Mutations in a minibinder directed at a KEOPS complex subunit from Pyrodictiaceae

Target sequence: MVNSLLARIKVAVRVKGLNEKALAIVEALKPDDKTAPSWLHVVERIEGGDLVLEVEAPLERLGSVRNTVNEILEFLYASLKTIEAIGRESEKKQ

Starting binder sequence: LERLRERIEKVEEDDDGRPRATAEIDFETDDARIRIEVEVENPPESLIEEAVVTFLLLAALAFRR

Backbone model:
Amino acid sequence: MVNSLLARIKVAVRVKGLNEKALAIVEALKPDDKTAPSWLHVVERIEGGDLVLEVEAPLERLGSVRNTVNEILEFLYASLKTIEAIGRESEKKQ
Amino acid sequence: LERLRERIEKVEEDDDGRPRATAEIDFETDDARIRIEVEVENPPESLIEEAVVTFLLLAALAFRR
Repeated sequence: MVNSLLARIKVAVRVKGLNEKALAIVEALKPDDKTAPSWLHVVERIEGGDLVLEVEAPLERLGSVRNTVNEILEFLYASLKTIEAIGRESEKKQ
Repeated sequence: LERLRERIEKVEEDDDGRPRATAEIDFETDDARIRIEVEVENPPESLIEEAVVTFLLLAALAFRR
């Protein structure tokens, strides 16, 4: 095989409609950015209430990108469920 | 609902300078609408399938929760 080791993969995950929830999720993700390998670029930002996560790496690292995106998706799922549960507990204080 | 409509129709090398394979999917969960977009620059033929499989796997994981 040759050559195309210079190929790159970029995966962007956009979660729409999070609004104020987006900030809490981004803050929970940021501590792990510093432990990432130098060839793995993870960017988190908030755009108009949407949470955008981008993962970029050389294509030969496809397995690592897959694992990173999967962790992000599982984290998002758990975070959204936690935020929903907290809302229900707040209603009980009435 | 439309989660399957956005099945991939990619790898058409529209870029004049470099071949690029792209795919995207939208799906909804109870709490959010999620869009996943995959772009592979300069994909070798042998790796186009891996990029597609990775995209499908990511969609399946998000979908199966």

All structures here are predicted, and every statement about binding is inferred from them without measurement.

Round 1 tests E39D in the binder's third strand, where E39 forms a backbone hydrogen bond with target K10. With E39D in place, predicted binding is about the same as for the parent sequence. D39 keeps the bond, which does not depend on side-chain length. The mutation is not retained.

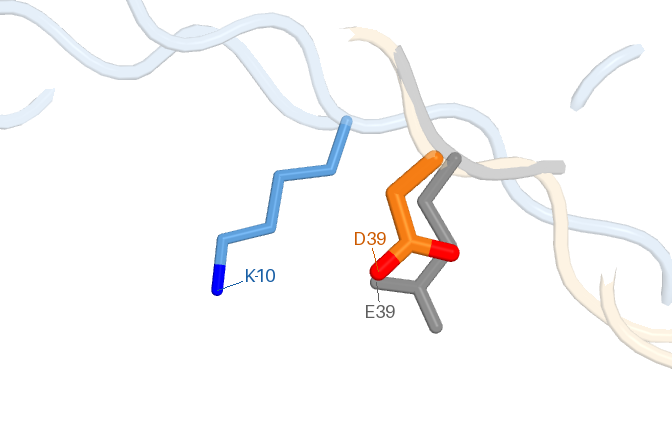
E39D beside target K10, with the old side chain in gray, the new one in orange and target residues in blue. Each close-up shows one of several predicted models, with close polar atoms joined by dashes; the description keeps to bonds found in a majority of the models.

Round 2 combines E39D with E41T. The two glutamates pair through their backbones with target K10 and R8, respectively. The mutations likely make the binder neither tighter nor looser. Both hydrogen bonds persist, suggesting that the pairing tolerates shorter side chains. The parent sequence stays.

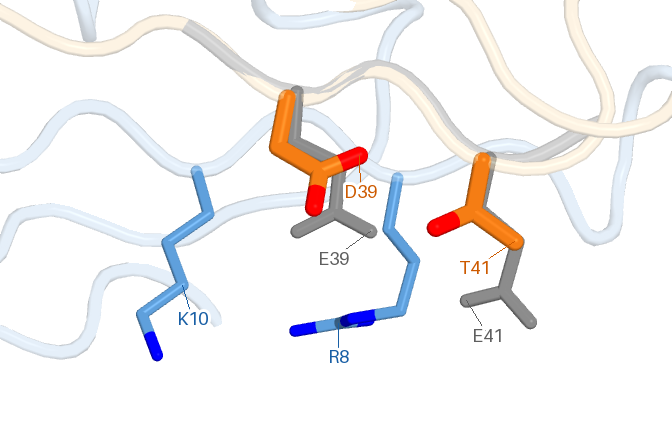
E39D and E41T with target R8 and K10.

Round 3 introduces E37R and V40L in the same strand. E37 bonds to the backbone of target A12, while V40 rests against target I9 and L59. Binding rises, per the model. R37 keeps the backbone bond, L40 contacts I9 but no longer L59, and binder A32 reaches target L80. Leucine may fit better against I9, though the contacts offer no clear explanation and neither mutation is tested alone. Both enter the parent sequence.

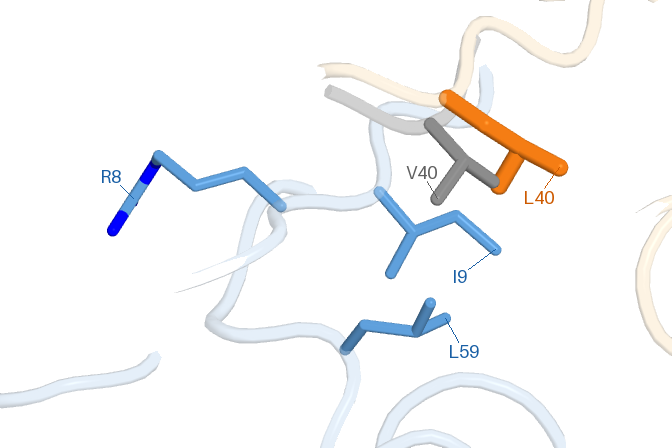
V40L with target R8, I9 and L59.

Round 4 tests K10R and R33P. Binder K10, in the first strand, has no persistent target contact; R33, in the third, lies against target K16 and bonds to its backbone. Our model estimates that the pair does not change binding. R10 also stays off the target, and P33 preserves both interactions, presumably bonding through its carbonyl since proline lacks an amide hydrogen. Binder A32 loses target L80. Neither mutation is kept.

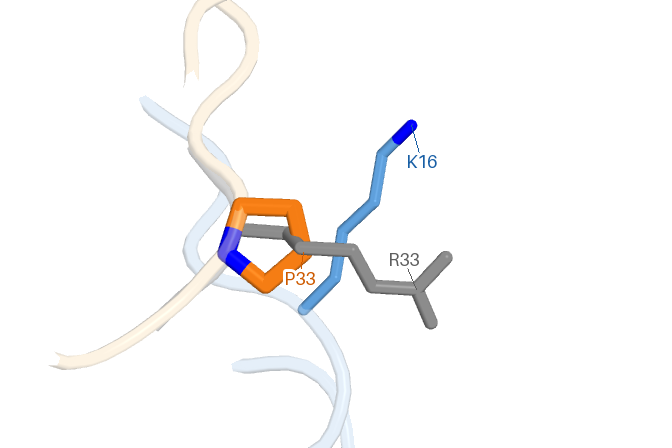
R33P beside target K16.

Round 5 makes A62V in the binder helix, where the alanine touches target L73. With A62V in place, predicted binding is stronger than for the parent sequence. V62 contacts both L73 and E74 on the target, and binder L58 also reaches L73. The slightly larger nonpolar side chain probably fills space between the helices. A62V is carried forward.

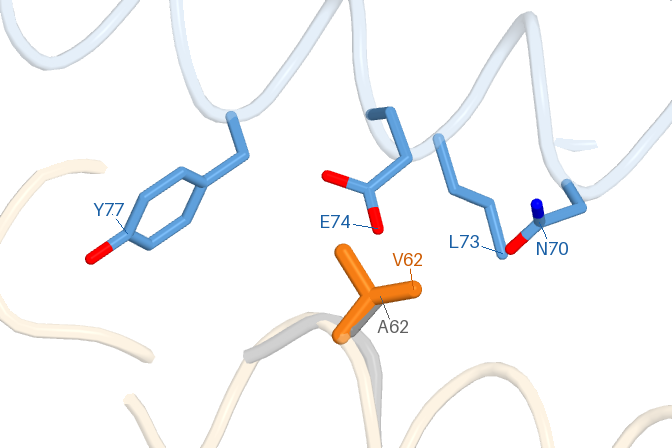
A62V with target N70, L73, E74 and Y77.

Round 6 pairs A51I with T54I, earlier in that helix. A51 touches target L62, and T54 lies against target R66. The mutations likely make the binder tighter than the parent sequence. I51 spans target L59 and L62, while binder L47 loses L59 and I54 stays against R66. Extra nonpolar surface plausibly suits the leucines and the aliphatic stem of the arginine, although the two contributions cannot be separated. Both are retained.

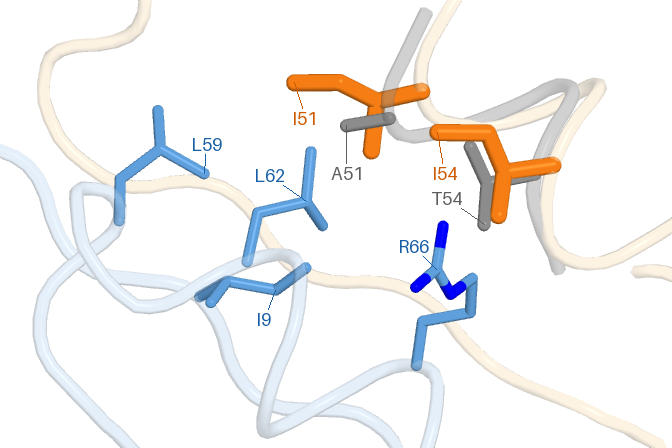
A51I and T54I with target I9, L59, L62 and R66.

Round 7 tests E6V and D31Y. E6, in the binder's first strand, makes no lasting target contact; D31, in a loop, touches target L80 and sits near the like-charged target E84. Modelled binding rises. V6 remains off the interface, whereas Y31 lies along target Y77, L80, K81 and E84, and binder A32 loses its contact with L80. Exchanging charge repulsion for a broad aromatic surface is a plausible explanation, though D31Y is not isolated. Both mutations join the parent sequence.

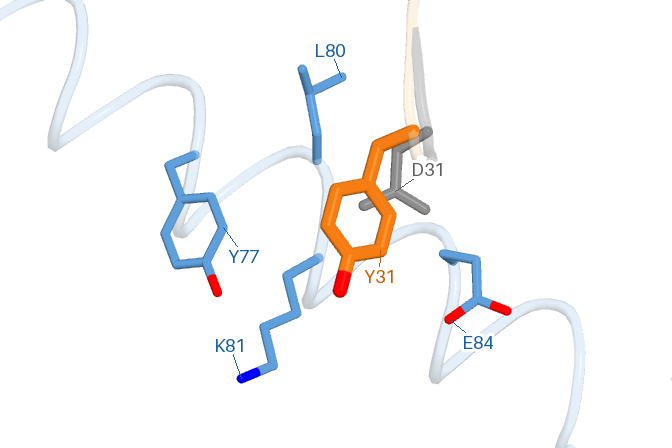
D31Y with target Y77, L80, K81 and E84.

Round 8 combines R33P with L58K. R33 contacts target K16 and pairs with its backbone, while the helical L58 lies against target R66 and N70. Our model estimates that the combination diminishes binding. P33 keeps its interactions, but K58 retains only N70. Because R33P appeared tolerated in round 4, suspicion falls on the lysine, which brings positive charge near R66. The pair is discarded.

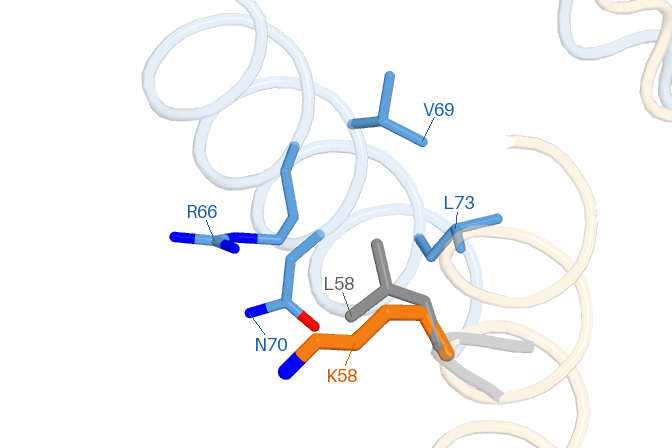
L58K with target R66, V69, N70 and L73.

Round 9 tests E2L and E39D. E2 is a loop residue away from the interface; E39 now adds side-chain contact and a salt bridge to its backbone bond with target K10. With both mutations in place, predicted binding is about the same as for the parent sequence. L2 stays away from the target, and D39 keeps only the backbone bond. The bridge from binder D26 to target K16 also disappears, while one forms from binder R65 to target E74. These bridges may contribute little or offset one another. Neither mutation is retained.

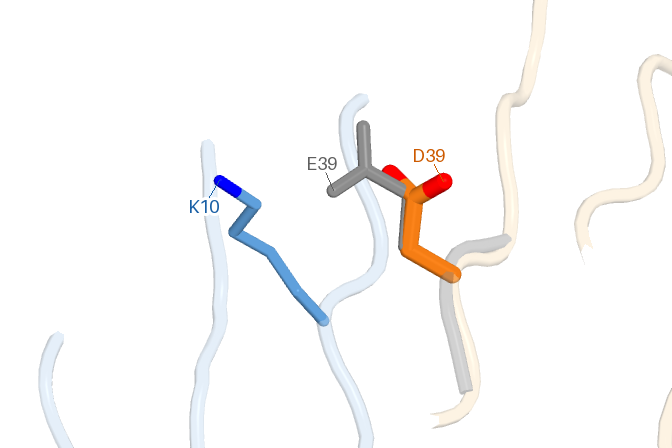
E39D beside target K10.

Round 10 introduces R35F and F55M. R35 pairs with the backbone of target R14, near the like-charged target K16. F55 projects from the binder helix among target I9, V11, L62, V65, R66 and V69. The mutations likely make the binder far looser. F35 keeps the backbone bond, but M55 reaches only V11 and V69, and the salt bridges to target K10 and K16 are lost. Methionine probably underfills this largely hydrophobic pocket, although R35F may contribute. The parent sequence is unchanged.

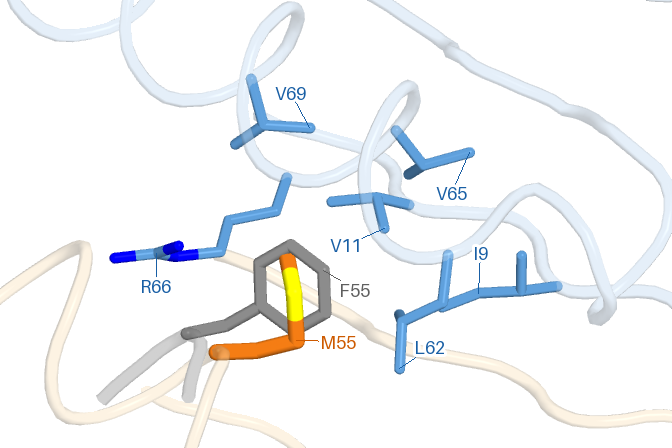
F55M with target I9, V11, L62, V65, R66 and V69.

Round 11 makes A59I and V62L in the binder helix. A59 grazes target L73, while V62 contacts target L73, E74 and Y77. Binding drops, per the model. I59 finds no stable target contact, L62 loses Y77, and binder I51 loses target L59. Added bulk at either position may shift the helix, so the gain from valine in round 5 need not extend to larger residues. Both mutations are dropped.

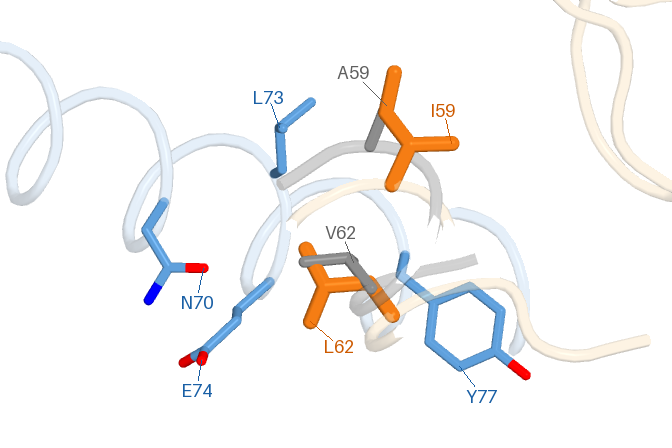
V62L and A59I with target N70, L73, E74 and Y77.

Round 12 tests F55A alone, replacing the ring that sits between target strand residues I9 and V11 and target helix residues L62, V65, R66 and V69. Our model estimates that F55A greatly diminishes binding. A55 makes no sustained target contact. The interface also rearranges, with binder L58 reaching target V11 and binder Y31 losing target K81 and E84. The phenylalanine therefore appears to anchor the binder and is kept.

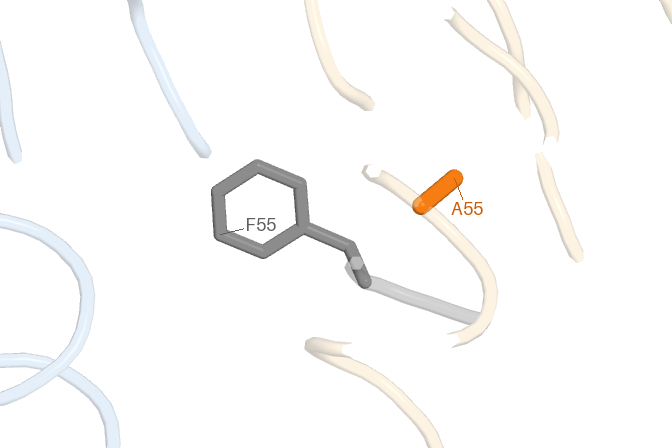
F55A, with the old binder laid onto the new pose and no target residue close enough to be drawn.

Round 13 tests L58K by itself, at the leucine that rests against target R66 and N70. With L58K in place, predicted binding is weaker than for the parent sequence. K58 again contacts only N70, and binder V62 loses target E74. Lysine alone thus suffices for a predicted loss, probably because it replaces a nonpolar contact with charge beside R66. L58 stays.

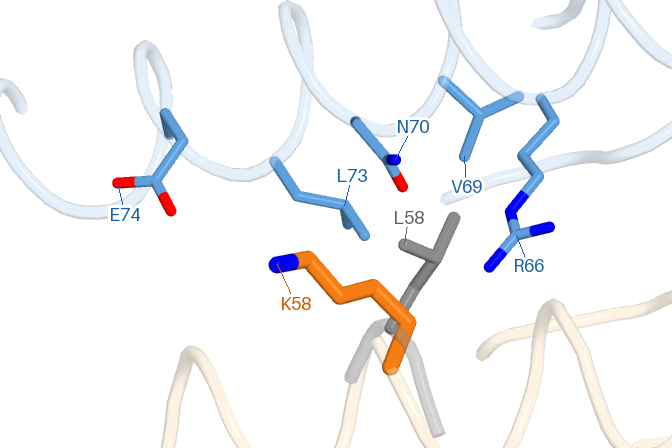
L58K with target R66, V69, N70, L73 and E74.

Round 14 combines R37F with P44E. R37 bonds to the backbone of target A12, and the loop residue P44 brushes target L59. The pair likely makes the binder looser. F37 preserves the bond, but E44 does not hold onto the target, and binder I51 trades target L59 for I9. Losing the rigid proline may unsettle the loop leading into the helix, but a cost from R37F is also possible. Neither is retained.

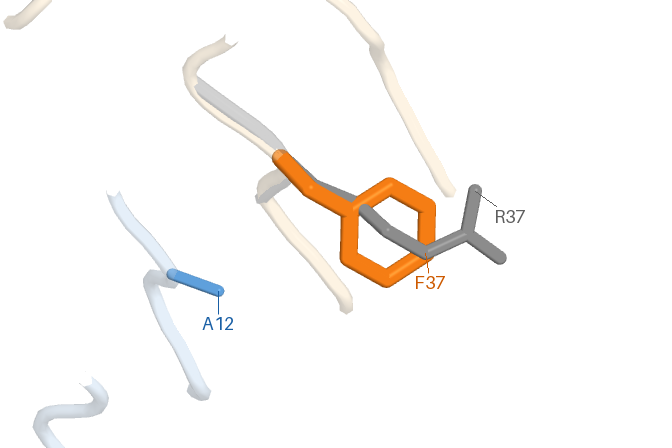
R37F beside target A12.

Round 15 tests P43V and L58F. P43, in the same loop, touches target L59 only lightly, and L58 contacts target R66 and N70. Modelled binding drops. V43 sits more fully against L59, F58 keeps both partners, and binder R65 bridges to target E74, so the contacts do not explain the loss. A looser loop or crowding by the ring could be responsible. The parent sequence stays.

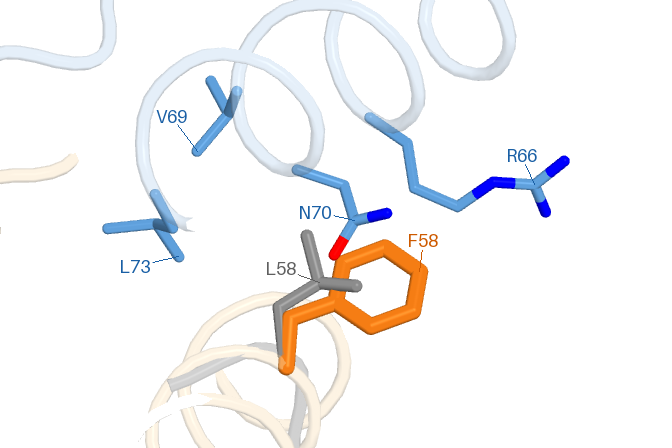
L58F with target R66, V69, N70 and L73.

Round 16 makes A32S in a binder loop, where the alanine has marginal contact with target V15 and L80. Our model estimates that A32S does not change binding. S32 remains equally peripheral, which probably explains why its hydroxyl is tolerated, although binder Y31 loses target Y77. The mutation is not kept.

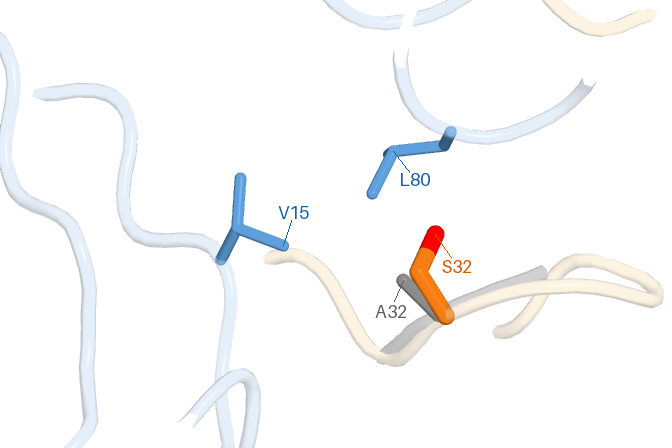
A32S with target V15 and L80.

Round 17 tests I51M, at the helical isoleucine that spans target L59 and L62. With I51M in place, predicted binding is far weaker than for the parent sequence. M51 holds neither leucine, binder F55 loses target I9, and the salt bridge to target K10 breaks. Hydrophobicity alone seems insufficient here, and the compact, branched shape of isoleucine probably fits better than a flexible methionine. I51 is retained.

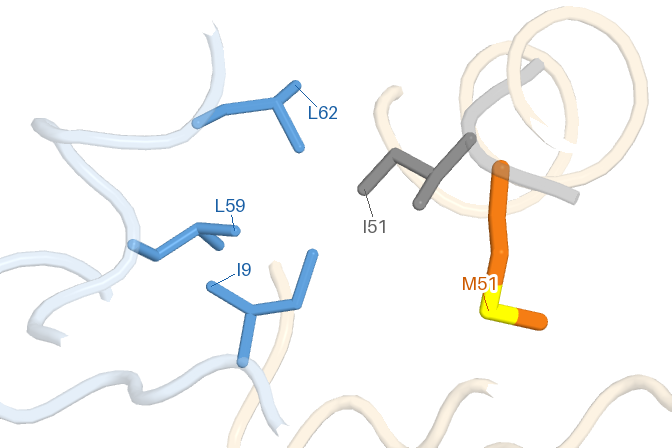
I51M with target I9, L59 and L62.

The best design is the one from round 7, carrying E6V, D31Y, E37R, V40L, A51I, T54I and A62V. It has a confidently modelled interface and is predicted to bind far better than the starting binder.

Final binder sequence: LERLRVRIEKVEEDDDGRPRATAEIDFETDYARIRIRVELENPPESLIEEIVVIFLLLAALVFRR

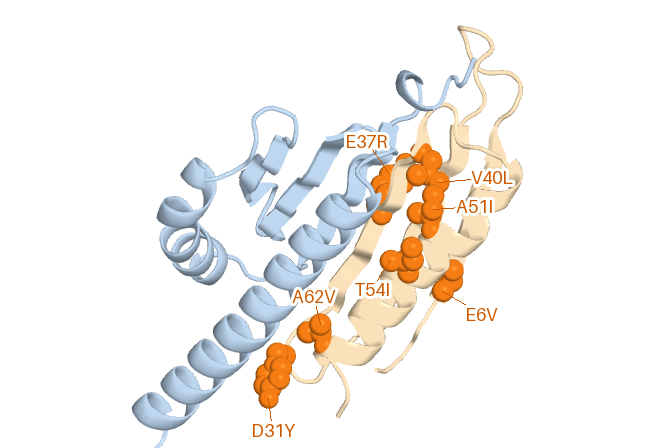
The final complex, with the target in pale blue, the binder in pale orange and side chains that differ from the start as orange spheres.

The predictions favor a binder that pairs a strand with target residues R8 to K16 and lays a helix against the target's helical face. Along the strand, binder positions 33, 35, 37, 39 and 41 supply backbone hydrogen bonds, with some side-chain freedom at 33, 39 and 41. Between them, nonpolar I34, V38, L40 and I36 cover target V15, V11, I9 and L73. Salt bridges to target K10 and K16 appear dispensable.

On the binder helix, the predictions most clearly favor phenylalanine at 55, in the pocket between the target's strand and helix, and isoleucine at 51, against target L59 and L62. Leucine at 58 suits target R66 and N70, and valine at 62 suits target L73, E74 and Y77. Isoleucine at 54, beside target R66, and tyrosine at 31, along target Y77 to E84, are also favored, though each is supported only as part of a pair.

The predictions disfavor alanine at binder position 55, methionine at 51 and lysine at 58. Methionine at 55, added bulk at 58, 59 or 62, phenylalanine at 35 or 37, and replacement of P43 or P44 also warrant caution, although their predicted losses all come from double mutants.